# Mutating a nanobody against a Hymenobacter DUF4168 protein

The target, a DUF4168 domain-containing protein from Hymenobacter: MTLKPLLLVAGLLAATAPSFAQTTPAAVAAATQTREMAERLKLNEAQYIRLLRVNRTRLDRQQEIELANKTNPARRSTLLAELQGQYEQECSRILSPSQLSQLQQDGSLPTGVANGNG

The starting binder, a 121-residue nanobody: QVQLQESGGGLEQPGGSLRLSCATSGVTSNILFMGWYRQAPGKQRELVATFSSGGTTNYADFVEGRFTISRDNAKNTVYLQMNGLRPEDTAVYYCHALDMDPRSGDLPKYWGQGTQVTVSS

Predicted starting complex, target first:
Amino acid sequence: MTLKPLLLVAGLLAATAPSFAQTTPAAVAAATQTREMAERLKLNEAQYIRLLRVNRTRLDRQQEIELANKTNPARRSTLLAELQGQYEQECSRILSPSQLSQLQQDGSLPTGVANGNG
Amino acid sequence: QVQLQESGGGLEQPGGSLRLSCATSGVTSNILFMGWYRQAPGKQRELVATFSSGGTTNYADFVEGRFTISRDNAKNTVYLQMNGLRPEDTAVYYCHALDMDPRSGDLPKYWGQGTQVTVSS
Repeated sequence: MTLKPLLLVAGLLAATAPSFAQTTPAAVAAATQTREMAERLKLNEAQYIRLLRVNRTRLDRQQEIELANKTNPARRSTLLAELQGQYEQECSRILSPSQLSQLQQDGSLPTGVANGNG
Repeated sequence: QVQLQESGGGLEQPGGSLRLSCATSGVTSNILFMGWYRQAPGKQRELVATFSSGGTTNYADFVEGRFTISRDNAKNTVYLQMNGLRPEDTAVYYCHALDMDPRSGDLPKYWGQGTQVTVSS
């Protein structure tokens, strides 16, 4: 998934990808999002470590879904909704109720997080 | 590289006080958490207190309000004020930092060499 295919020959799917040293875009984005969450929600160290892993998994999977479903928006939307549900469950297991409530107030998570504190 | 140097350990009586210090050197702009862990003989290293870059503190339950973590940004130093010491506080106390590698997103951990705190019975 993290390797890009080489330029395709006409009419044939990519057969090889070049070997590069690559920045890991999902890892960078996950670090950025987790730091922003930590500052806003006042995460402790254990929560930070756990949420970084969750965000990295989510963003990797999101990129996979988007790449594999470029021309199928209905399937892409379905898979992203399932991914979002899994993400919300992991956040609810890590964050305190007050942190979840604050996250919902800021609009950082979609509606449907189980904490109803409003 | 982050380097951590503890000081301030020693021998105390029950009910006494100690102030541990941890001086940091090296690149400190990416440190997310700093604080203190301890390890008593035959036990696993356990959290005592942490301080986040955003100012949030966290304490282990056994601290029961007796210890206070603080930071002097001008001196790049984190402190643990330990009051009401008990024999069960006897341990090696380690300074700890959680850093972030901005290229990989990994969270390297750094440790000092430790300072002995002994509370006589």

The site was largely helical. It offered a hydrophobic patch (Ala31, Tyr48, Ile49 and Leu52), an acidic Glu45, and basic Arg35, Lys42 and Arg56. The nanobody met it with all three binding loops, CDR1 to CDR3. Numbering runs sequentially along each chain and follows no antibody scheme.

All structures and binding outcomes here were computed, not measured. Each candidate was made from the current lead, the best design up to that point, and compared with it.

## 1. Leucine 32 to alanine, threonine 56 to serine

These two binder mutations were predicted to be detrimental to binding. In CDR1, Ala32 still lay against target Tyr48, but in CDR2, Ser56 only grazed target Lys42, where threonine had packed. Farther away, binder Asp106 lost its salt bridge to target Arg56, and binder Leu107 lost contact with Tyr48. Trimming both side chains may have loosened the whole fit, and the starting design remained the current lead.

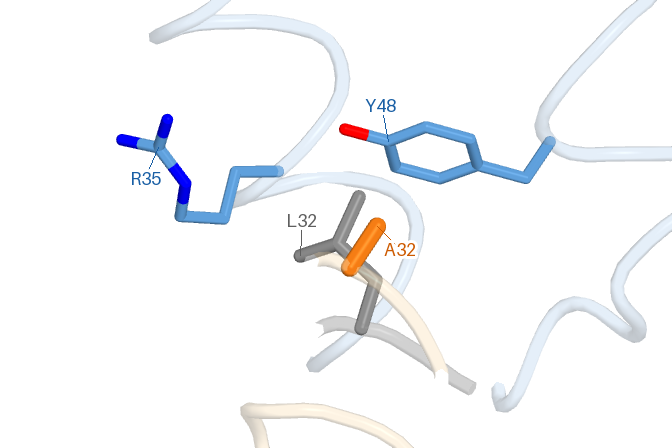
Leucine 32 to alanine beside target Arg35 and Tyr48, with the old side chain gray, the new one orange and target residues blue. Throughout, dashed lines are the polar contacts of just the one model drawn; a bond that most other predictions lack is treated as absent in the text.

## 2. Leucine 32 to valine, phenylalanine 33 to lysine

The computed consequence of this CDR1 pair was greatly weakened binding. Binder Leu32 had rested on target Tyr48, while Phe33 had spread across target Leu43, Asn44, Glu45 and Tyr48. The candidate could not be placed reliably on the target. A flexible, charged lysine was plausibly a poor substitute for a broad ring, though this pair alone could not assign blame.

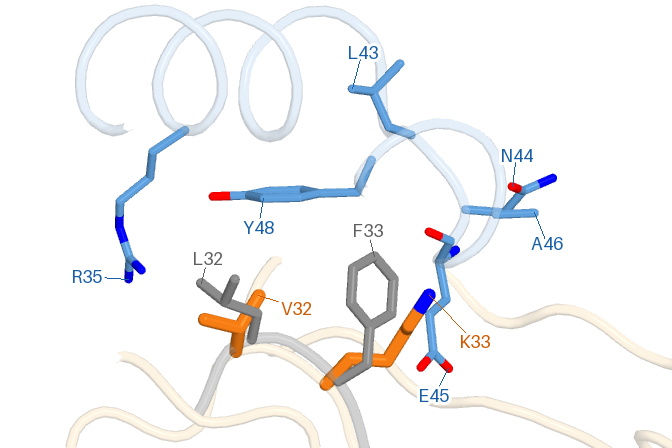
Leucine 32 to valine and phenylalanine 33 to lysine, overlaid on the earlier pose near target Leu43, Asn44, Glu45 and Tyr48.

## 3. Histidine 96 to leucine

The binding prediction for this CDR3 mutation was a large loss. Binder His96 had packed against target Glu45 and formed a hydrogen bond to it. With leucine, no dependable complex emerged. Its side chain cannot donate a hydrogen bond, so it probably left the carboxylate without a polar partner.

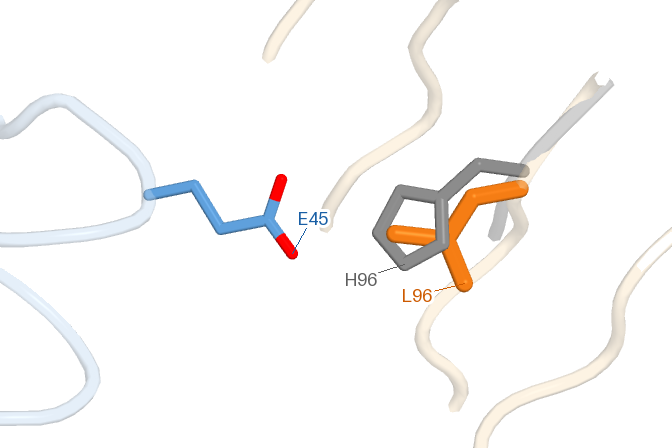
Histidine 96 to leucine, overlaid on the earlier pose beside target Glu45.

## 4. Leucine 32 to phenylalanine, threonine 50 to arginine

For this candidate, predicted affinity fell sharply. Binder Leu32 had contacted target Tyr48, and Thr50 in CDR2 had just reached target Glu45. Arginine might seem a natural partner for that glutamate, but the binding geometry became uncertain. Both replacements were bulkier, and either could have crowded the interface.

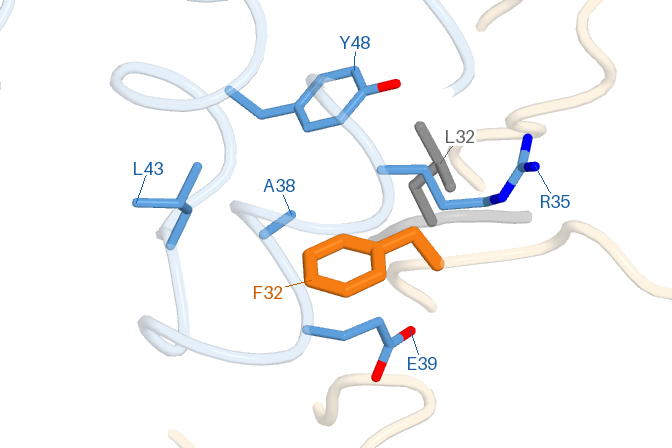
Leucine 32 to phenylalanine among target Arg35, Ala38, Glu39, Leu43 and Tyr48.

## 5. Leucine 98 to aspartate, lysine 109 to arginine

Calculations indicated that these CDR3 mutations strongly disfavored complex formation. Binder Leu98 had packed against target Glu45 and Ile49, whereas Lys109 had only brushed Ile49. There was no trustworthy new structure to inspect. Aspartate seemed the likelier cause, since it replaced a hydrophobic contact with a negative charge next to Glu45, while arginine kept the charge of lysine.

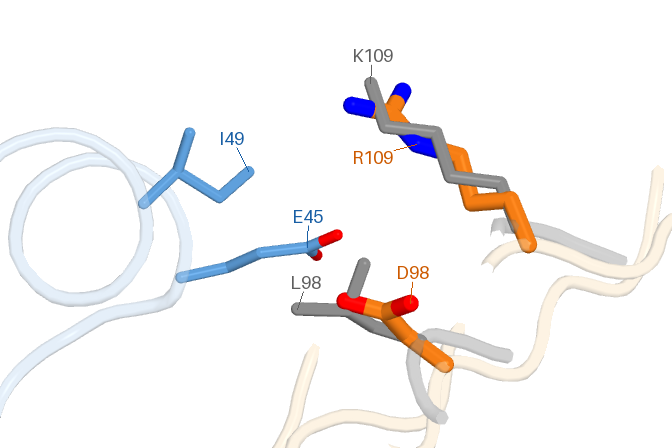
Leucine 98 to aspartate and lysine 109 to arginine, overlaid on the earlier pose near target Glu45 and Ile49.

## 6. Serine 53 to glutamine

This CDR2 mutation gave a binder predicted to be about as tight as the current lead. Binder Ser53 had made only glancing contact with target Arg35, and glutamine did the same. A longer neutral side chain apparently added little, and it was not kept.

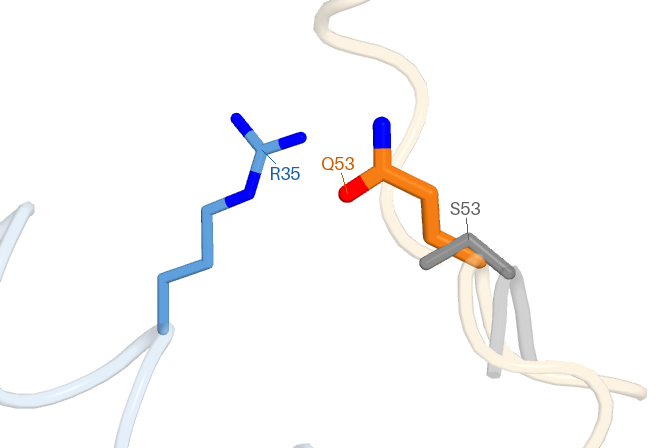
Serine 53 to glutamine beside target Arg35.

## 7. Histidine 96 to asparagine

This mutation was expected to be highly detrimental to binding. In place of the hydrogen bond and packing between binder His96 and target Glu45, there was no well-defined binding mode. Asparagine can donate hydrogen bonds, so polarity alone seemed insufficient. Taken with the leucine result, this suggested that the reach and shape of the histidine ring also mattered.

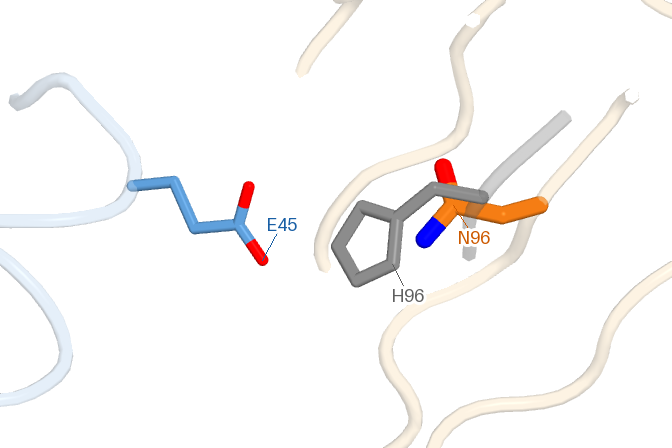
Histidine 96 to asparagine beside target Glu45.

## 8. Threonine 56 to aspartate, serine 104 to leucine

The modelled consequence of this pair was much weaker binding. Binder Thr56 had leaned on target Lys42, and Ser104 in CDR3 had made a backbone hydrogen bond with target Arg56. Although aspartate offered Lys42 an opposite charge, the candidate found no convincing placement. Lost threonine packing or the bulk of leucine could have been responsible.

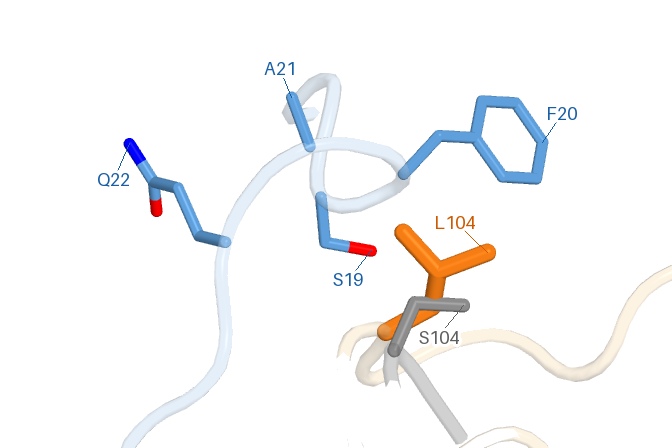
Serine 104 to leucine near target Ser19, Phe20, Ala21 and Gln22.

## 9. Leucine 32 to aspartate, phenylalanine 33 to glutamate

The prediction for these CDR1 mutations was a large loss of binding. Both original binder residues had covered target Tyr48, and Phe33 had also touched target Leu43, Asn44 and Glu45. The new complex could not be modelled with confidence. Carboxylates are costly to remove from water, and here they probably also faced repulsion from Glu45.

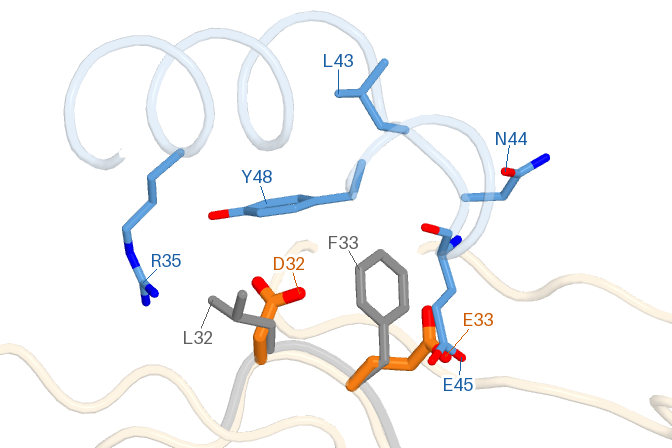
Leucine 32 to aspartate and phenylalanine 33 to glutamate, overlaid on the earlier pose near target Arg35, Glu45 and Tyr48.

## 10. Serine 53 to glutamate, asparagine 58 to histidine

With these CDR2 mutations, predicted affinity rose. Binder Glu53 packed against target Arg35 and formed a salt bridge with it, where serine had hardly made contact. Binder His58 settled against target Asn44, which asparagine had only skimmed, and hydrogen-bonded to the backbone of target Lys42.

Glutamine had changed little at position 53, which suggested that charge made the difference to that contact. Both mutations added interactions, however, so neither could take sole credit. The candidate became the current lead.

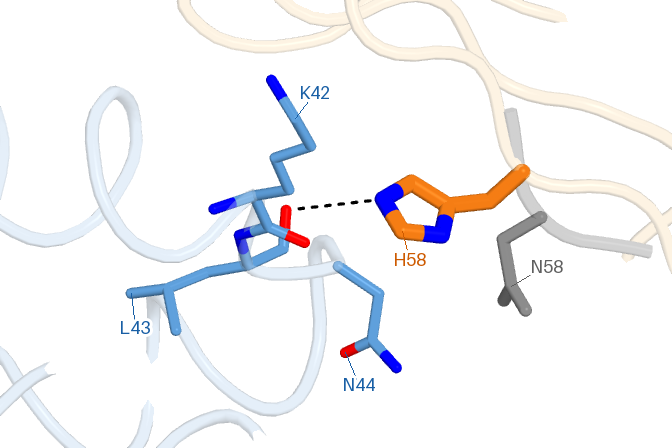
Asparagine 58 to histidine beside target Lys42, Leu43 and Asn44.

## 11. Leucine 98 to glutamine, arginine 103 to tyrosine

Calculations showed this CDR3 pair heavily disfavoring complex formation. Binder Leu98 had sat against target Glu45 and Ile49, while Arg103 had only grazed target Gln22 and Thr23. No reliable arrangement was found. A polar replacement at position 98 had again accompanied a large loss, suggesting a need for hydrophobic packing, although neither candidate changed that position alone.

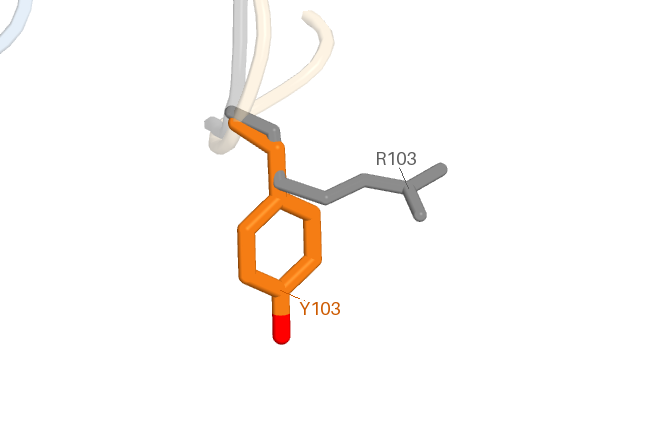
Arginine 103 to tyrosine, overlaid on the earlier pose, with no target residue close enough to draw.

## 12. Glycine 105 to asparagine, lysine 109 to valine

These CDR3 mutations gave a binder predicted to be far looser than the current lead. Binder Gly105 had lightly touched target Leu52 and Arg56, as Lys109 had target Ile49. Such slight contacts did not explain why the candidate lacked a credible binding mode. One possibility was that the loop needed a backbone conformation that glycine adopts easily.

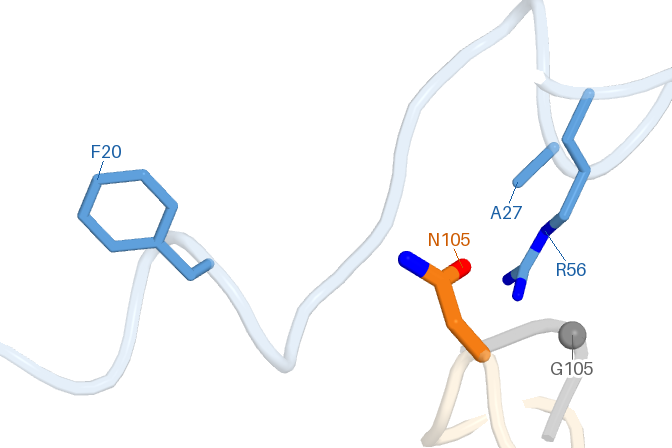
Glycine 105 to asparagine, overlaid on the earlier pose near target Phe20, Ala27 and Arg56.

## 13. Phenylalanine 33 to histidine, threonine 50 to isoleucine

This pair was predicted to be severely detrimental to binding. In the current lead, binder Phe33 lay across target Asn44, Glu45 and Tyr48, with Thr50 at the fringe of Glu45. The candidate's position on the target was unresolved. Histidine may have been too small and polar a ring, or isoleucine may have been unwelcome beside the carboxylate.

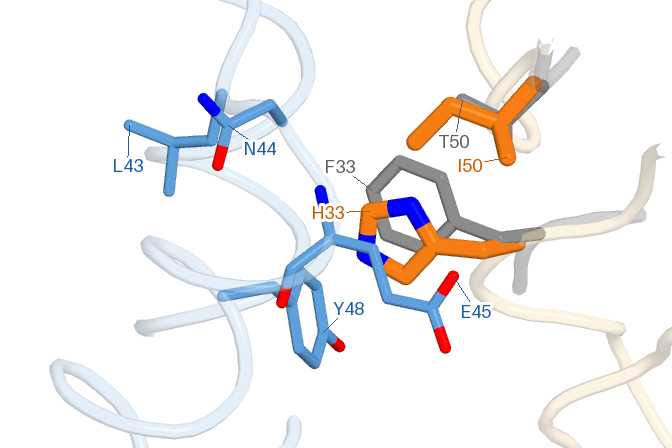
Phenylalanine 33 to histidine and threonine 50 to isoleucine, overlaid on the earlier pose near target Leu43, Asn44, Glu45 and Tyr48.

## 14. Methionine 100 to glutamate

The computed consequence of this CDR3 mutation was weakened binding. Binder Glu100 gained a salt bridge to target Arg35 but gave up the packing of methionine against target Ala31 and Tyr48. The charge pair apparently did not repay the lost hydrophobic contact, perhaps because Arg35 already had a partner in binder Glu53.

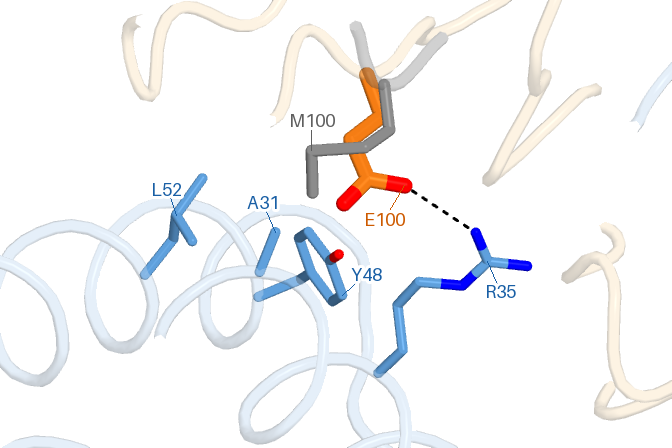
Methionine 100 to glutamate among target Ala31, Arg35, Tyr48 and Leu52.

## 15. Leucine 32 to valine, aspartate 99 to serine

The binding prediction for this pair was a gain. Binder Val32 kept the contact with target Tyr48, and position 99 in CDR3 had no consistent target contact before or after. The new contacts arose elsewhere, between binder Met100 and target Arg35 and between binder Ser104 and target Ala21. Either mutation may have let CDR3 settle differently, and both were carried into the new current lead.

Valine's acceptance here also pointed to Lys33 as the likelier problem in candidate 2.

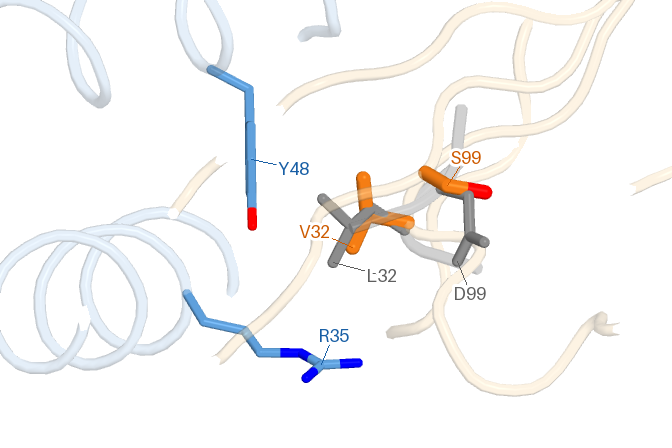
Leucine 32 to valine and aspartate 99 to serine, with target Arg35 and Tyr48.

## 16. Serine 104 to threonine

For this CDR3 variant, predicted affinity rose. Binder Thr104 retained serine's packing against target Ala21 and its backbone hydrogen bond with target Arg56, and it added contact with target Gln22. The extra methyl group probably filled a little space without disturbing the loop. This candidate became the current lead.

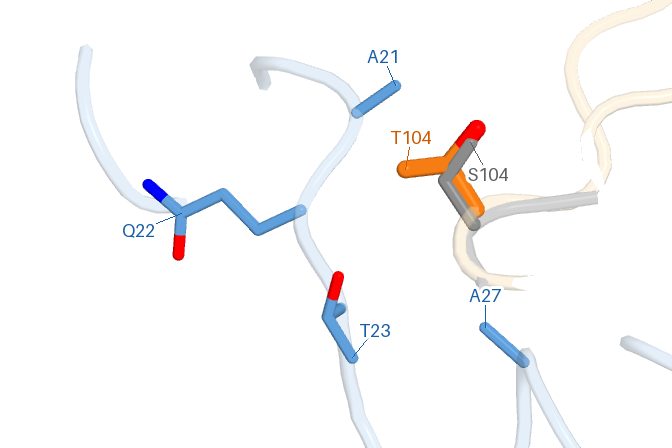
Serine 104 to threonine near target Ala21, Gln22, Thr23 and Ala27.

## 17. Arginine 103 to threonine, aspartate 106 to histidine

Calculations indicated that these CDR3 mutations were roughly neutral toward complex formation. Binder Thr103 packed against target Thr23, replacing arginine's faint contacts between target Gln22 and Val28. Binder Asp106, by now without its original salt bridge, had only brushed target Ala21, and histidine made no lasting contact. These peripheral changes seemed either minor or offsetting, and they were not kept.

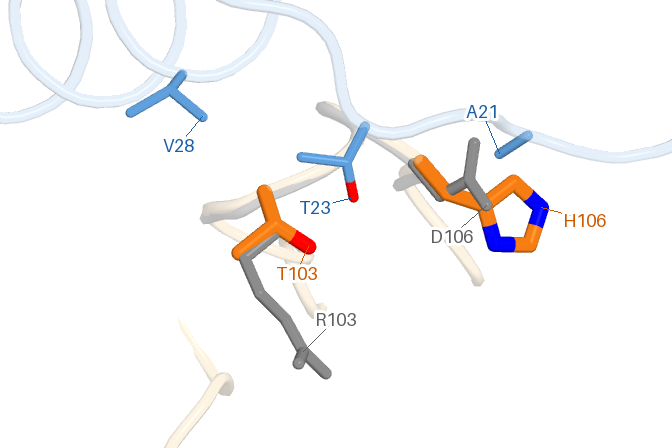
Arginine 103 to threonine and aspartate 106 to histidine near target Ala21, Thr23 and Val28.

## What the target wants from a binder

The best design was candidate 16, with a confidently modelled interface and far better predicted binding than the start. It carried Val32, Glu53, His58, Ser99 and Thr104.

Its sequence: QVQLQESGGGLEQPGGSLRLSCATSGVTSNIVFMGWYRQAPGKQRELVATFSEGGTTHYADFVEGRFTISRDNAKNTVYLQMNGLRPEDTAVYYCHALSMDPRTGDLPKYWGQGTQVTVSS

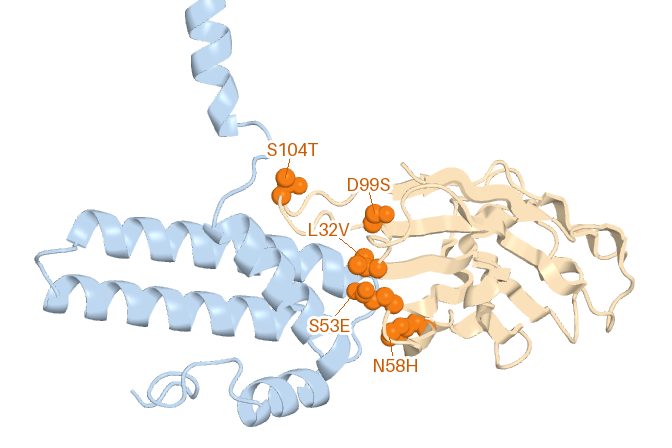
The whole final complex, with the target pale blue, the binder pale orange and side chains that differ from the start as orange spheres.

The predictions favored a hydrophobic cover over target Tyr48 and its neighbors. The binder supplied it with an aliphatic side chain at position 32, the ring of Phe33, and Leu98, Met100 and Leu107. Target Glu45 was best served by binder His96, which neither leucine nor asparagine could replace.

Around that core, the predictions favored binder Glu53 opposite target Arg35, together with His58 reaching the backbone of target Lys42. Binder Thr56 stayed against Lys42, and a small threonine at position 104 suited target Ala21 and Gln22. Ser99 was favored in company with Val32, while positions 103 and 106 tolerated one joint change.

The predictions argued against charged or polar replacements in the hydrophobic core, even one that gained a salt bridge. They also suggested caution with larger side chains at binder Thr50 and Gly105, although those positions were only changed alongside others.